Tuning an antibody Fv against a VOC domain-containing protein

The target is a VOC domain-containing protein, with the sequence: MGNPILKQIGTVFIPVSDIDKAKDWYCDIFGFNGDGEILFGHLYVIQLEGTGIVLDSKIYSPEKTFQTPAFHFNTNNIEEAYQYMQSKGVKLLTGIENNHYFNFEDLDGNRLMVCKC

The starting Fv has a heavy chain (HC) and a light chain (LC), each numbered sequentially: VH: EVQLQESGPSLVKPSQTLSLTCSVTGDSVKSGKWSWIRKFPGNKLEYMGYIKSSGNTLYHPSLKSRISITRDTSKNQYYLQLNSVTTEDTATYYCARGNLYYWGQGTSVTVSS VL: DIVLTQSPATLSVTPGDSVSLSCRASQSIKDKLHWYQQKSHESPRLLIKYSDILHSGIPSRFSGSGSGTDFTLSINSVETEDFGMYFCQQRITKQLTFGGGTKLEIK

Backbone model:
């Protein structure tokens, strides 16, 4: 039998404590206009180019947040992205490493990454 | 960055229809929620309603019989229409993005004979 | 209809004073309350989100607290640029409502 699993990643699930607050935070930070519905009371789908994101409040607990980045967002200019995140009041966990990436936290302490790749 | 700008008449006669335009740059009215708010003399704010990407609307209950919010995605504009105005509709009218993080400058409308 | 009652209606202070503005909801709105500032001839400006989250770019002298029905906006050491109107707004329902406002004016 050939491989029935497609060679692609569908979506990334991010555990969030409050689906309304997380929706607003992600939409504000990443420039989405958040009119999509919260599904089943706990899911919010963010459509992106390529792999999408699902915010999920039912998979959240303090110990289930990302303790290290599991994926990264992209930028064409890491310096501008860093300054943008500062201007938005985002908690930055590192400086710009290797002229290449930095880590930050969302509202719930999920450790995330922006990368110039 | 998102910018909104209201335009329309500053004076409307009672019983006429008030029509306002919101021109949007930095975002598309095709997606998201787009709102109208007004501020009466005396600084009372009223959320009038929104239109969202599906075309569905929400209207303040006291305005339902005479309000219409529509959009033109080719012009990147959305509109307020308020029928049968009275002097009690005298206010500054604002358009705003659905989360109310971005507001237009506001346009003053007086309803008077 | 969720009614938001702000008090006082007017608050006269000297620059450097610290103040608190009150907003009370007619029923529980959990933490779904925003605070806006409006200076003369300007549009409303978001200050505080979800009761206690400072909006980006807003000075840290602004803070919010409260949950349920009673909410407070605090300004530590008022500056001359802070004079104007302050409105609370609930977002627990789709039909958003605003409080009646508090005018912060120079004594």
């Amino acid at each position: 039998m050939g491989n029935p699993i497609l060679k692609q990643i569908g979506t990334v699930f991010i555990p969030v404590s409050d689906i309304d607050k997380a929706k607003d935070w992600y939409c504000d930070i990443f420039g989405f206009n958040g009119d999509g519905e919260i599904l089943f009371g706990h899911l919010y789908v963010i459509q992106l180019e390529g792999t999408g994101i699902v915010l999920d409040s039912k998979i959240y607990s303090p110990e289930k947040t990302f303790q290290t980045p599991a994926f990264h967002f992209n930028t064409n200019n890491i310096e501008e992205a860093y300054q943008y995140m500062q201007s938005k009041g985002v908690k930055l966990l590192t400086g710009i490493e290797n002229n290449h990436y930095f880590n930050f936290e969302d509202l719930d302490g999920n450790r995330l990454m922006v990368c110039k790749c | 960055e998102v910018q909104l700008q209201e335009s329309g008449p500053s004076l409307v006669k009672p019983s006429q229809t008030l029509s306002l335009t919101c021109s949007v740059t930095g975002d598309s009215v095709k997606s998201g929620k787009w709102s109208w708010i007004r501020k009466f003399p005396g600084n009372k704010l009223e959320y009038m309603g929104y239109i969202k990407s599906s075309g569905n609307t929400l209207y303040h209950p006291s305005l339902k019989s005479r309000i219409s919010i529509t959009r033109d995605t080719s012009k990147n504009q959305y509109y307020l229409q308020l029928n049968s105005v009275t002097t009690e509709d005298t206010a500054t009218y604002y358009c705003a993005r659905g989360n109310l993080y971005y507001w237009g400058q506001g346009t003053s409308v007086t309803v008077s004979s | 209809d969720i009614v938001l009652t702000q008090s006082p209606a007017t608050l006269s202070v000297t620059p450097g004073d610290s103040v608190s503005l009150s907003c009370r909801a007619s029923q529980s709105i959990k933490d779904k309350l925003h605070w806006y500032q409006q200076k003369s001839h300007e549009s409303p400006r978001l200050l505080i989100k979800y009761s206690d989250i400072l909006h980006s770019g807003i000075p840290s002298r602004f803070s919010g607290s409260g949950s349920g029905t009673d909410f407070t906006l605090s300004i530590n050491s008022v500056e001359t640029e802070d004079f104007g109107m302050y409105f609370c707004q609930q977002r627990i329902t789709k039909q958003l409502t605003f409080g009646g406002g508090t005018k912060l004016e120079i004594k």

Every structure and effect described here comes from computational prediction, and none from measurement.

The starting design is the first incumbent, the design to beat, and the first mutant carries HC S53E. This CDR-H2 serine hydrogen bonds to target D35 through both side chain and backbone. With HC S53E, the predicted affinity for the target falls, and the mutation is dropped. The mutant has no reliable pose, but a likely cause is that glutamate brings a negative charge up to an aspartate that previously had a small, neutral partner.

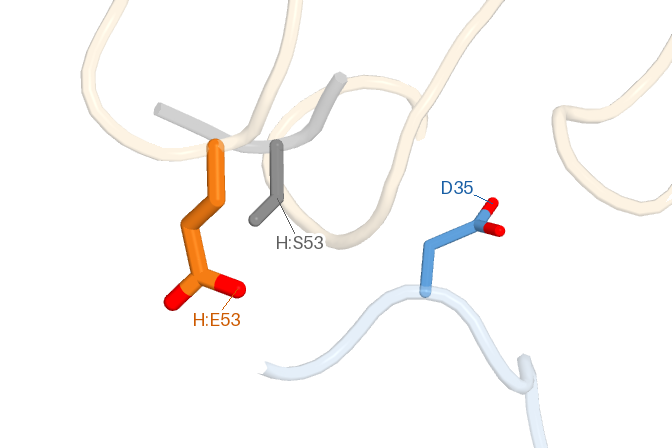
HC S53E beside target D35, with the old side chain in gray, the new one in orange and target residues in blue. Each close-up shows one of several predicted models, with close polar atoms joined by dashes; the text counts only contacts that most of the models share.

HC L100G removes a CDR-H3 side chain that has no consistent contact with the target. This variant is predicted to bind less tightly than the incumbent. Its placement is uncertain, and contacts do not explain the loss. Glycine may loosen a loop that has to position its neighbours.

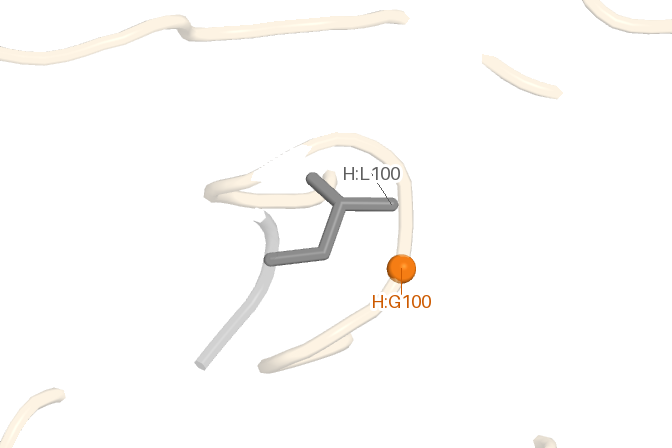
HC L100G, with no target residue near enough to be drawn.

HC S101 replaces the next residue along in the mutation Y101S, removing a tyrosine that rests against target D28. The sequence containing it is expected to bind more loosely. No trustworthy complex emerges, but serine is probably too short to cover the surface that the ring covers, even though it keeps a hydroxyl.

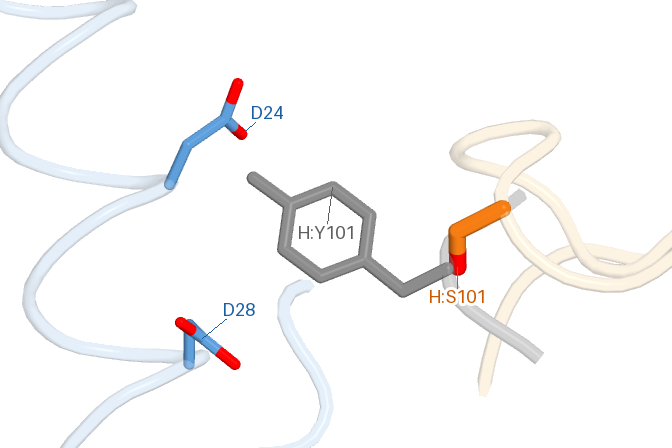
HC Y101S with target D24 and D28.

The next mutant combines HC D27K and LC S56D. The CDR-H1 aspartate has no lasting target contact, while the CDR-L2 serine lies against target K88. With this pair, computed affinity drops. An aspartate near a lysine looks attractive on paper, but there is no dependable pose to show a salt bridge, and the loss cannot be assigned to either mutation.

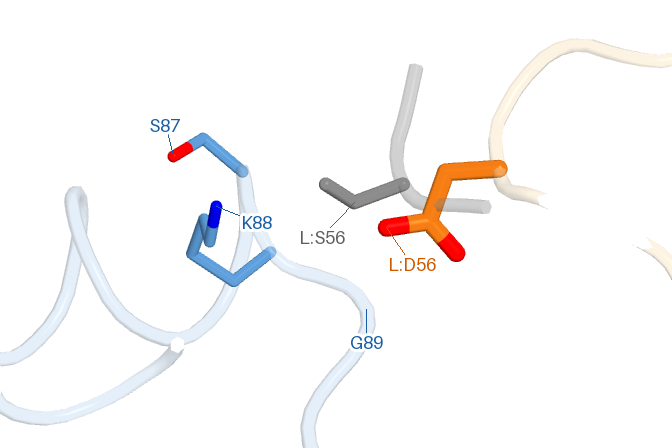
LC S56D with target S87, K88 and G89.

HC G32R puts a long, charged side chain on a CDR-H1 glycine that makes a backbone hydrogen bond to target D35. The variant is modelled as a weaker binder than the incumbent. Its geometry is unresolved. Arginine might seem to suit an acidic loop, but where the backbone approaches this closely there may be no room for it.

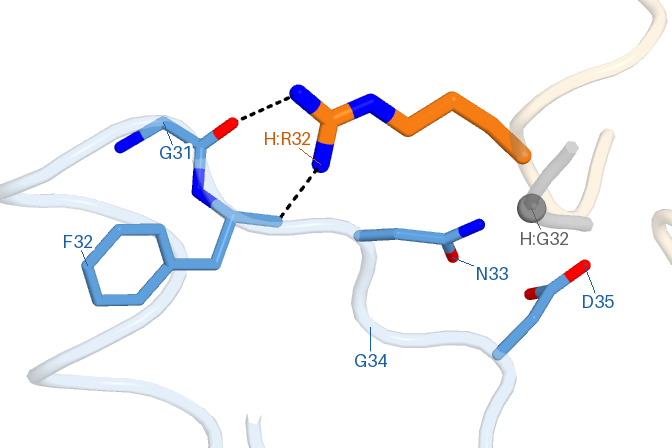
HC G32R with the target stretch from G31 to D35.

HC R97P changes an arginine at the base of CDR-H3 that only grazes target F32 and N33. The sequence containing proline is predicted to hold the target more loosely. It cannot be placed with confidence. Since so little direct contact is at stake, the likelier problem is proline itself, which restricts the backbone and removes an amide hydrogen.

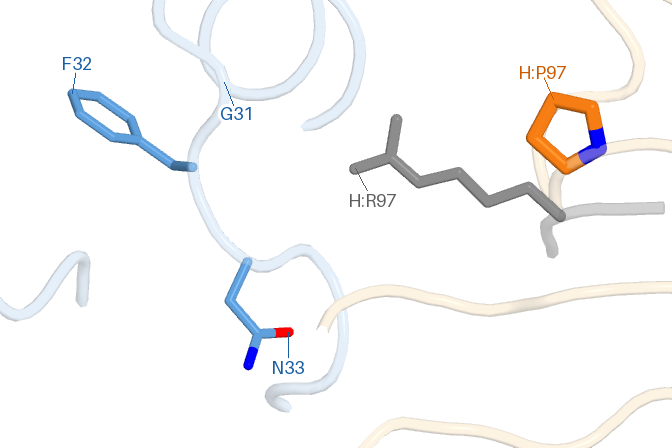
HC R97P with target G31, F32 and N33.

LC D31A removes a CDR-L1 carboxylate with mixed surroundings: it forms a salt bridge with target K21 but also sits near the like charge of target D18. With alanine here, predicted affinity falls sharply. No convincing pose remains. The salt bridge appears to be worth much more than any relief from repulsion.

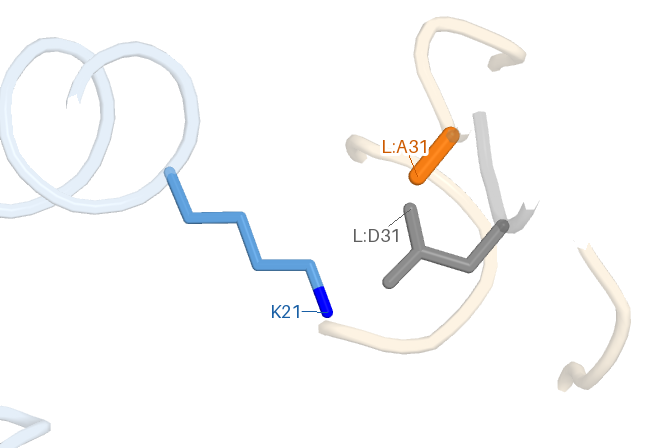
LC D31A with target K21.

HC S31R enlarges a CDR-H1 serine that brushes target N33 and D35. This variant is expected to bind less tightly than the incumbent. Its contacts cannot be read reliably, and the faint original ones explain little. Arginine may simply be too bulky this near the target loop.

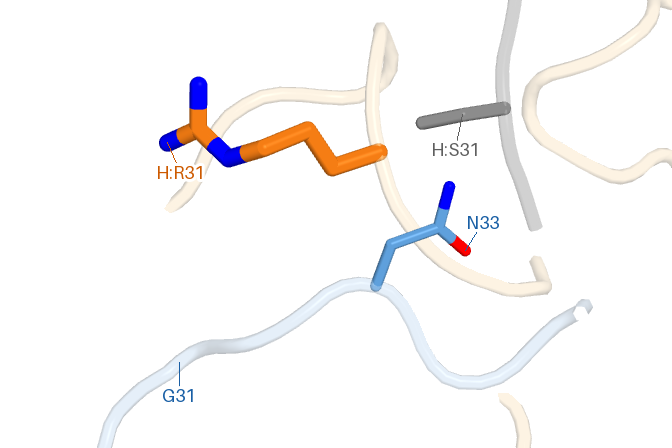
HC S31R with target G31 and N33.

HC K33L and LC K32A together replace two lysines. The HC lysine makes only glancing contact with target D35, whereas the LC lysine forms a salt bridge with target D18. The sequence containing both is predicted to bind far more loosely, so the starting design is still the incumbent. The mutant has no settled pose. Losing the salt bridge is a plausible cause, though the two mutations are not separated here.

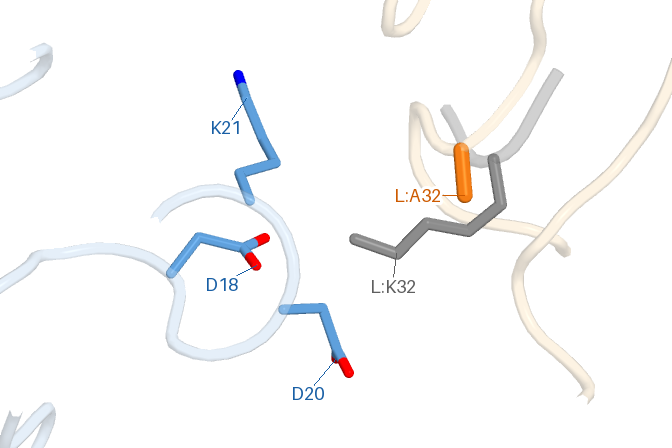
LC K32A with target D18, D20 and K21.

LC K32R exchanges that same lysine, the partner of target D18, for arginine. With LC K32R, predicted affinity rises, and this mutant becomes the incumbent. The arginine keeps the bridge to target D18, and also lies against target D20 and forms a salt bridge with it. Its broad guanidinium group seems to serve both aspartates well enough to outweigh the nearby positive charge of target K21.

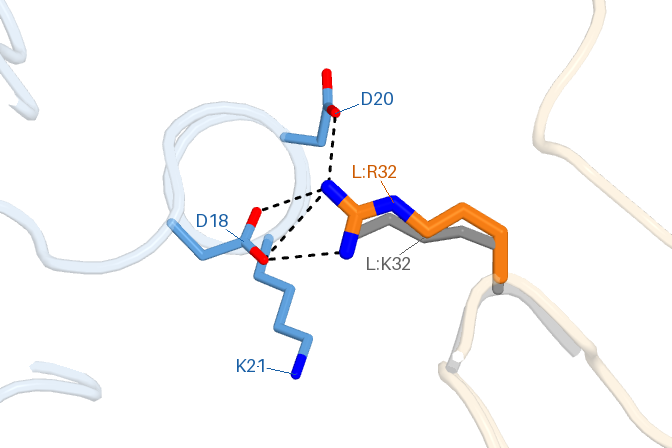
LC K32R with target D18, D20 and K21.

On this background, HC R97G removes the arginine that skims target G31, F32 and N33. The variant is computed to bind about as tightly as the incumbent and is not kept. Glycine makes no persistent contact, and the backbone hydrogen bond from HC G32 to target D35 disappears. The arginine side chain thus looks dispensable, which supports blaming the earlier loss on proline.

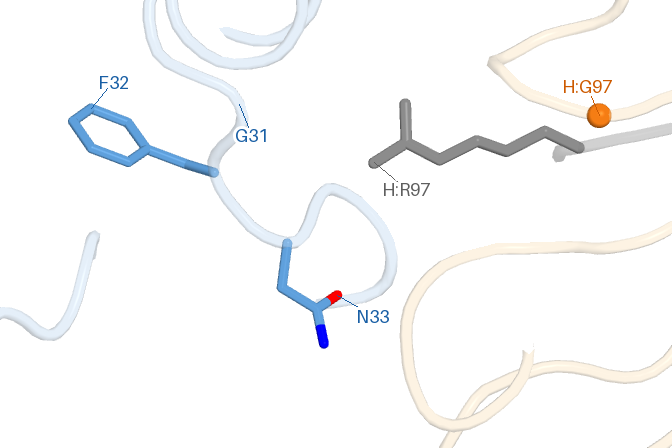
HC R97G with target G31, F32 and N33.

HC R97L is next paired with LC D31L, replacing both that lightly engaged arginine and the aspartate that bridges to target K21. The sequence containing the two leucines is expected to bind much more loosely. It yields no credible complex. Suspicion falls on LC D31L, since alanine there is also very costly while HC R97 can give way to glycine, but this mutant alone cannot settle the matter.

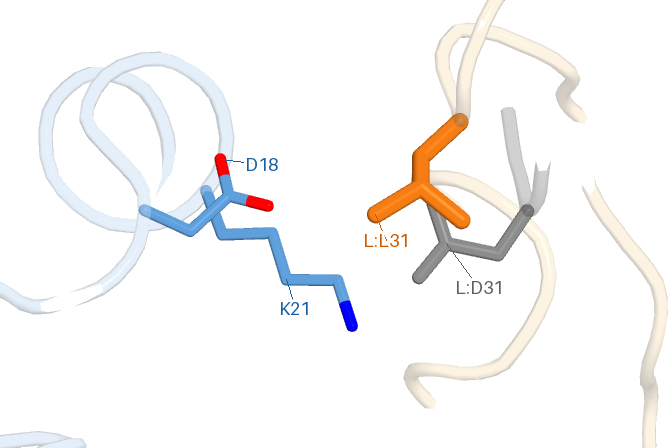
LC D31L with target D18 and K21.

LC R32N puts a short, neutral amide in place of the arginine that pairs with target D18 and D20. With asparagine, modelled affinity drops steeply. The new arrangement is uncertain, but asparagine cannot form salt bridges. Taken with lysine and arginine, it suggests that this position needs both positive charge and reach.

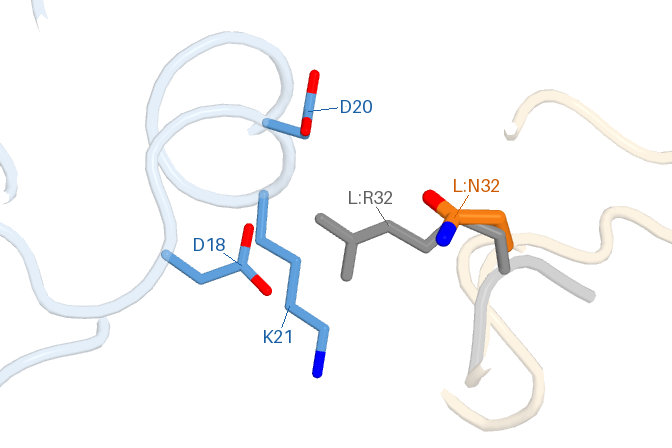
LC R32N with target D18, D20 and K21.

LC Y50K replaces a CDR-L2 tyrosine that lies across target K21 and D24 on a helix and hydrogen bonds to that aspartate. The variant is predicted to bind far less tightly than the incumbent. It has no reliable pose of its own. Lysine could in principle pair with target D24, but it gives up the flat ring and may be repelled by target K21.

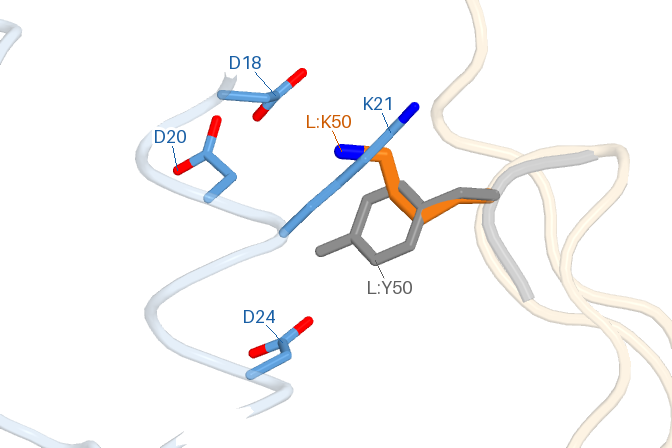
LC Y50K laid onto the incumbent's pose, with target D18, D20, K21 and D24.

LC I53L moves the branch point of a CDR-L2 side chain that just reaches target K21. The sequence containing leucine binds with essentially unchanged predicted tightness, so isoleucine stays. Leucine grazes target K21 and also target L107, apparently too lightly to matter.

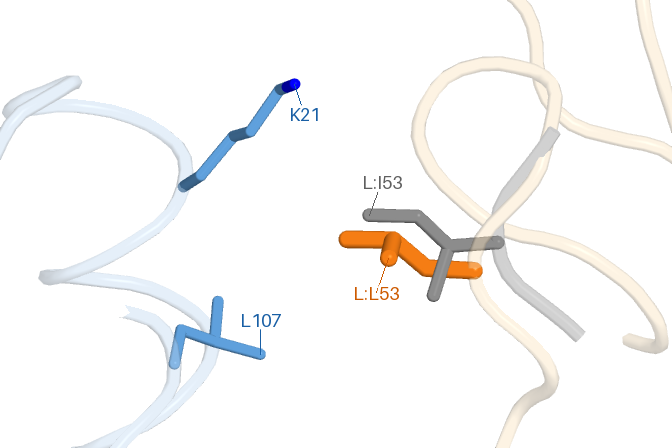
LC I53L with target K21 and L107.

LC I53M gives the same position, with its marginal contact to target K21, an unbranched side chain. With methionine, computed affinity rises, and the mutation joins LC K32R in the incumbent. Methionine settles against both target K21 and L107, although HC G32 loses its backbone hydrogen bond to target D35. Extra length and flexibility probably let it reach nonpolar surface that isoleucine and leucine only approach.

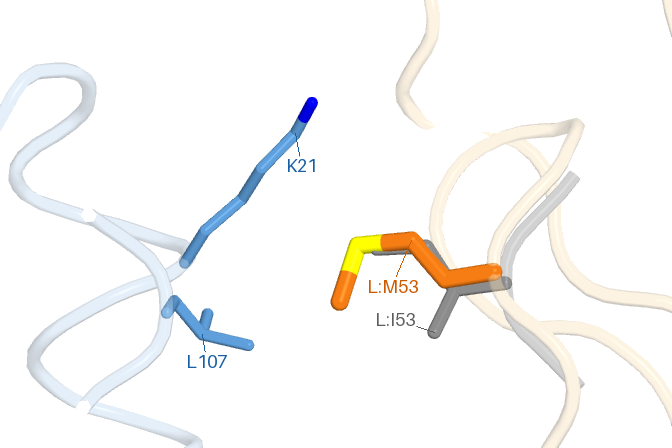
LC I53M with target K21 and L107.

HC K33G and HC W34Q alter adjacent CDR-H1 residues. The lysine scarcely meets target D35, and the tryptophan has no regular target contact. This variant is predicted to bind more tightly than the incumbent, and both mutations are carried forward. HC G33 makes a backbone hydrogen bond to target D35, while HC Q34 still has no steady partner on the target. Hydrogen bonds also appear from HC Y50 to target D35, HC N99 to target D24 and HC Y102 to target D28. In exchange, target N33 loses its packing with HC S31 and its backbone hydrogen bond with HC G32. Such scattered changes suggest that the HC loops resettle, and neither mutation can take the credit alone.

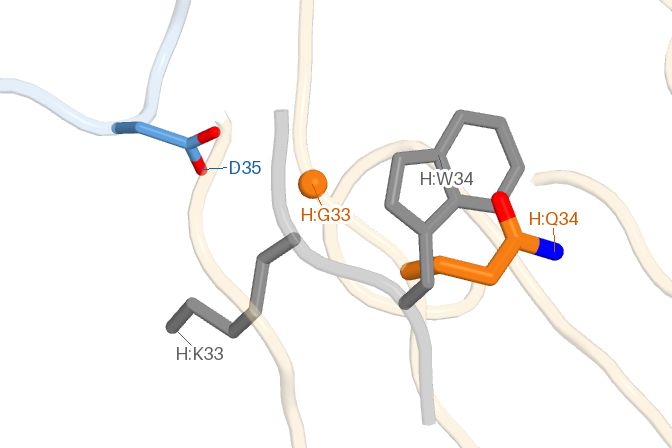
HC K33G and HC W34Q with target D35.

HC N99K and LC Y50N both change residues that hydrogen bond to target D24, and the tyrosine also rests on target K21 and D24. The sequence containing the pair is expected to bind far more loosely and is set aside. No clear pose is available. Loss of the ring would fit the result for LC Y50K, but the lysine in CDR-H3 may contribute too.

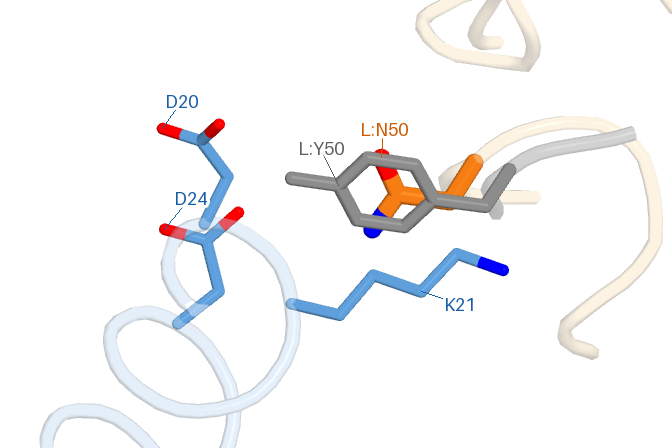
LC Y50N with target D20, K21 and D24.

The best design overall carries HC K33G, HC W34Q, LC K32R and LC I53M. It is predicted to bind far better than the starting Fv, with moderate confidence in the modelled interface. Its sequence is: VH: EVQLQESGPSLVKPSQTLSLTCSVTGDSVKSGGQSWIRKFPGNKLEYMGYIKSSGNTLYHPSLKSRISITRDTSKNQYYLQLNSVTTEDTATYYCARGNLYYWGQGTSVTVSS VL: DIVLTQSPATLSVTPGDSVSLSCRASQSIKDRLHWYQQKSHESPRLLIKYSDMLHSGIPSRFSGSGSGTDFTLSINSVETEDFGMYFCQQRITKQLTFGGGTKLEIK

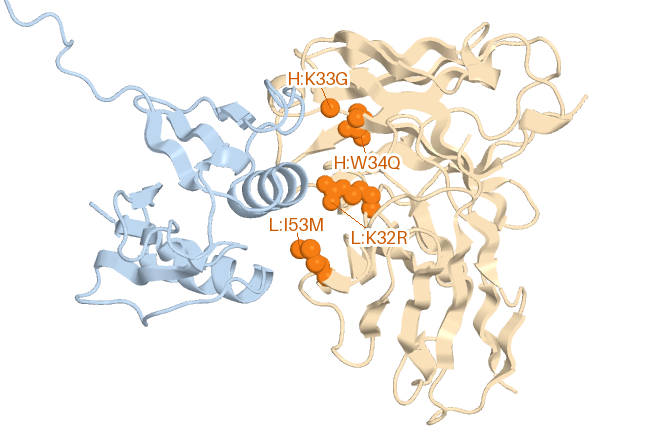
The whole final complex, with the target in pale blue, the binder in pale orange and the side chains that differ from the start as orange spheres.

The predictions favor a binder that meets this largely acidic surface with precisely placed charges and hydrogen bonds. On the light chain, they favor arginine at LC 32 for target D18 and D20, aspartate at LC 31 for target K21, tyrosine at LC 50 across target K21 and D24, and a long, flexible, nonpolar side chain at LC 53 to reach target L107. In the final model, LC R91 also forms a salt bridge with target D24, and LC S56 lies against target K88.

On the heavy chain, the predictions favor small residues around target D35: serine at HC 53, glycine at HC 32, and glycine at HC 33, which is tested only alongside glutamine at HC 34. They also favor a tyrosine ring at HC 101 against target D28. The model adds HC Y50 at target D35, HC K52 at target E37, HC N99 at target D24 and HC Y102 at target D28 and K88, though none of these is mutated on its own.

The changes to avoid, by these predictions, are above all neutralizing LC 31 or LC 32 and removing the ring at LC 50. Also disfavored are an acid facing target D35, proline at HC 97 and glycine at HC 100. Positive charge is no general remedy for an acidic target: arginine is predicted to help at LC 32, where it reaches suitable partners, and to hurt at HC 31 and HC 32.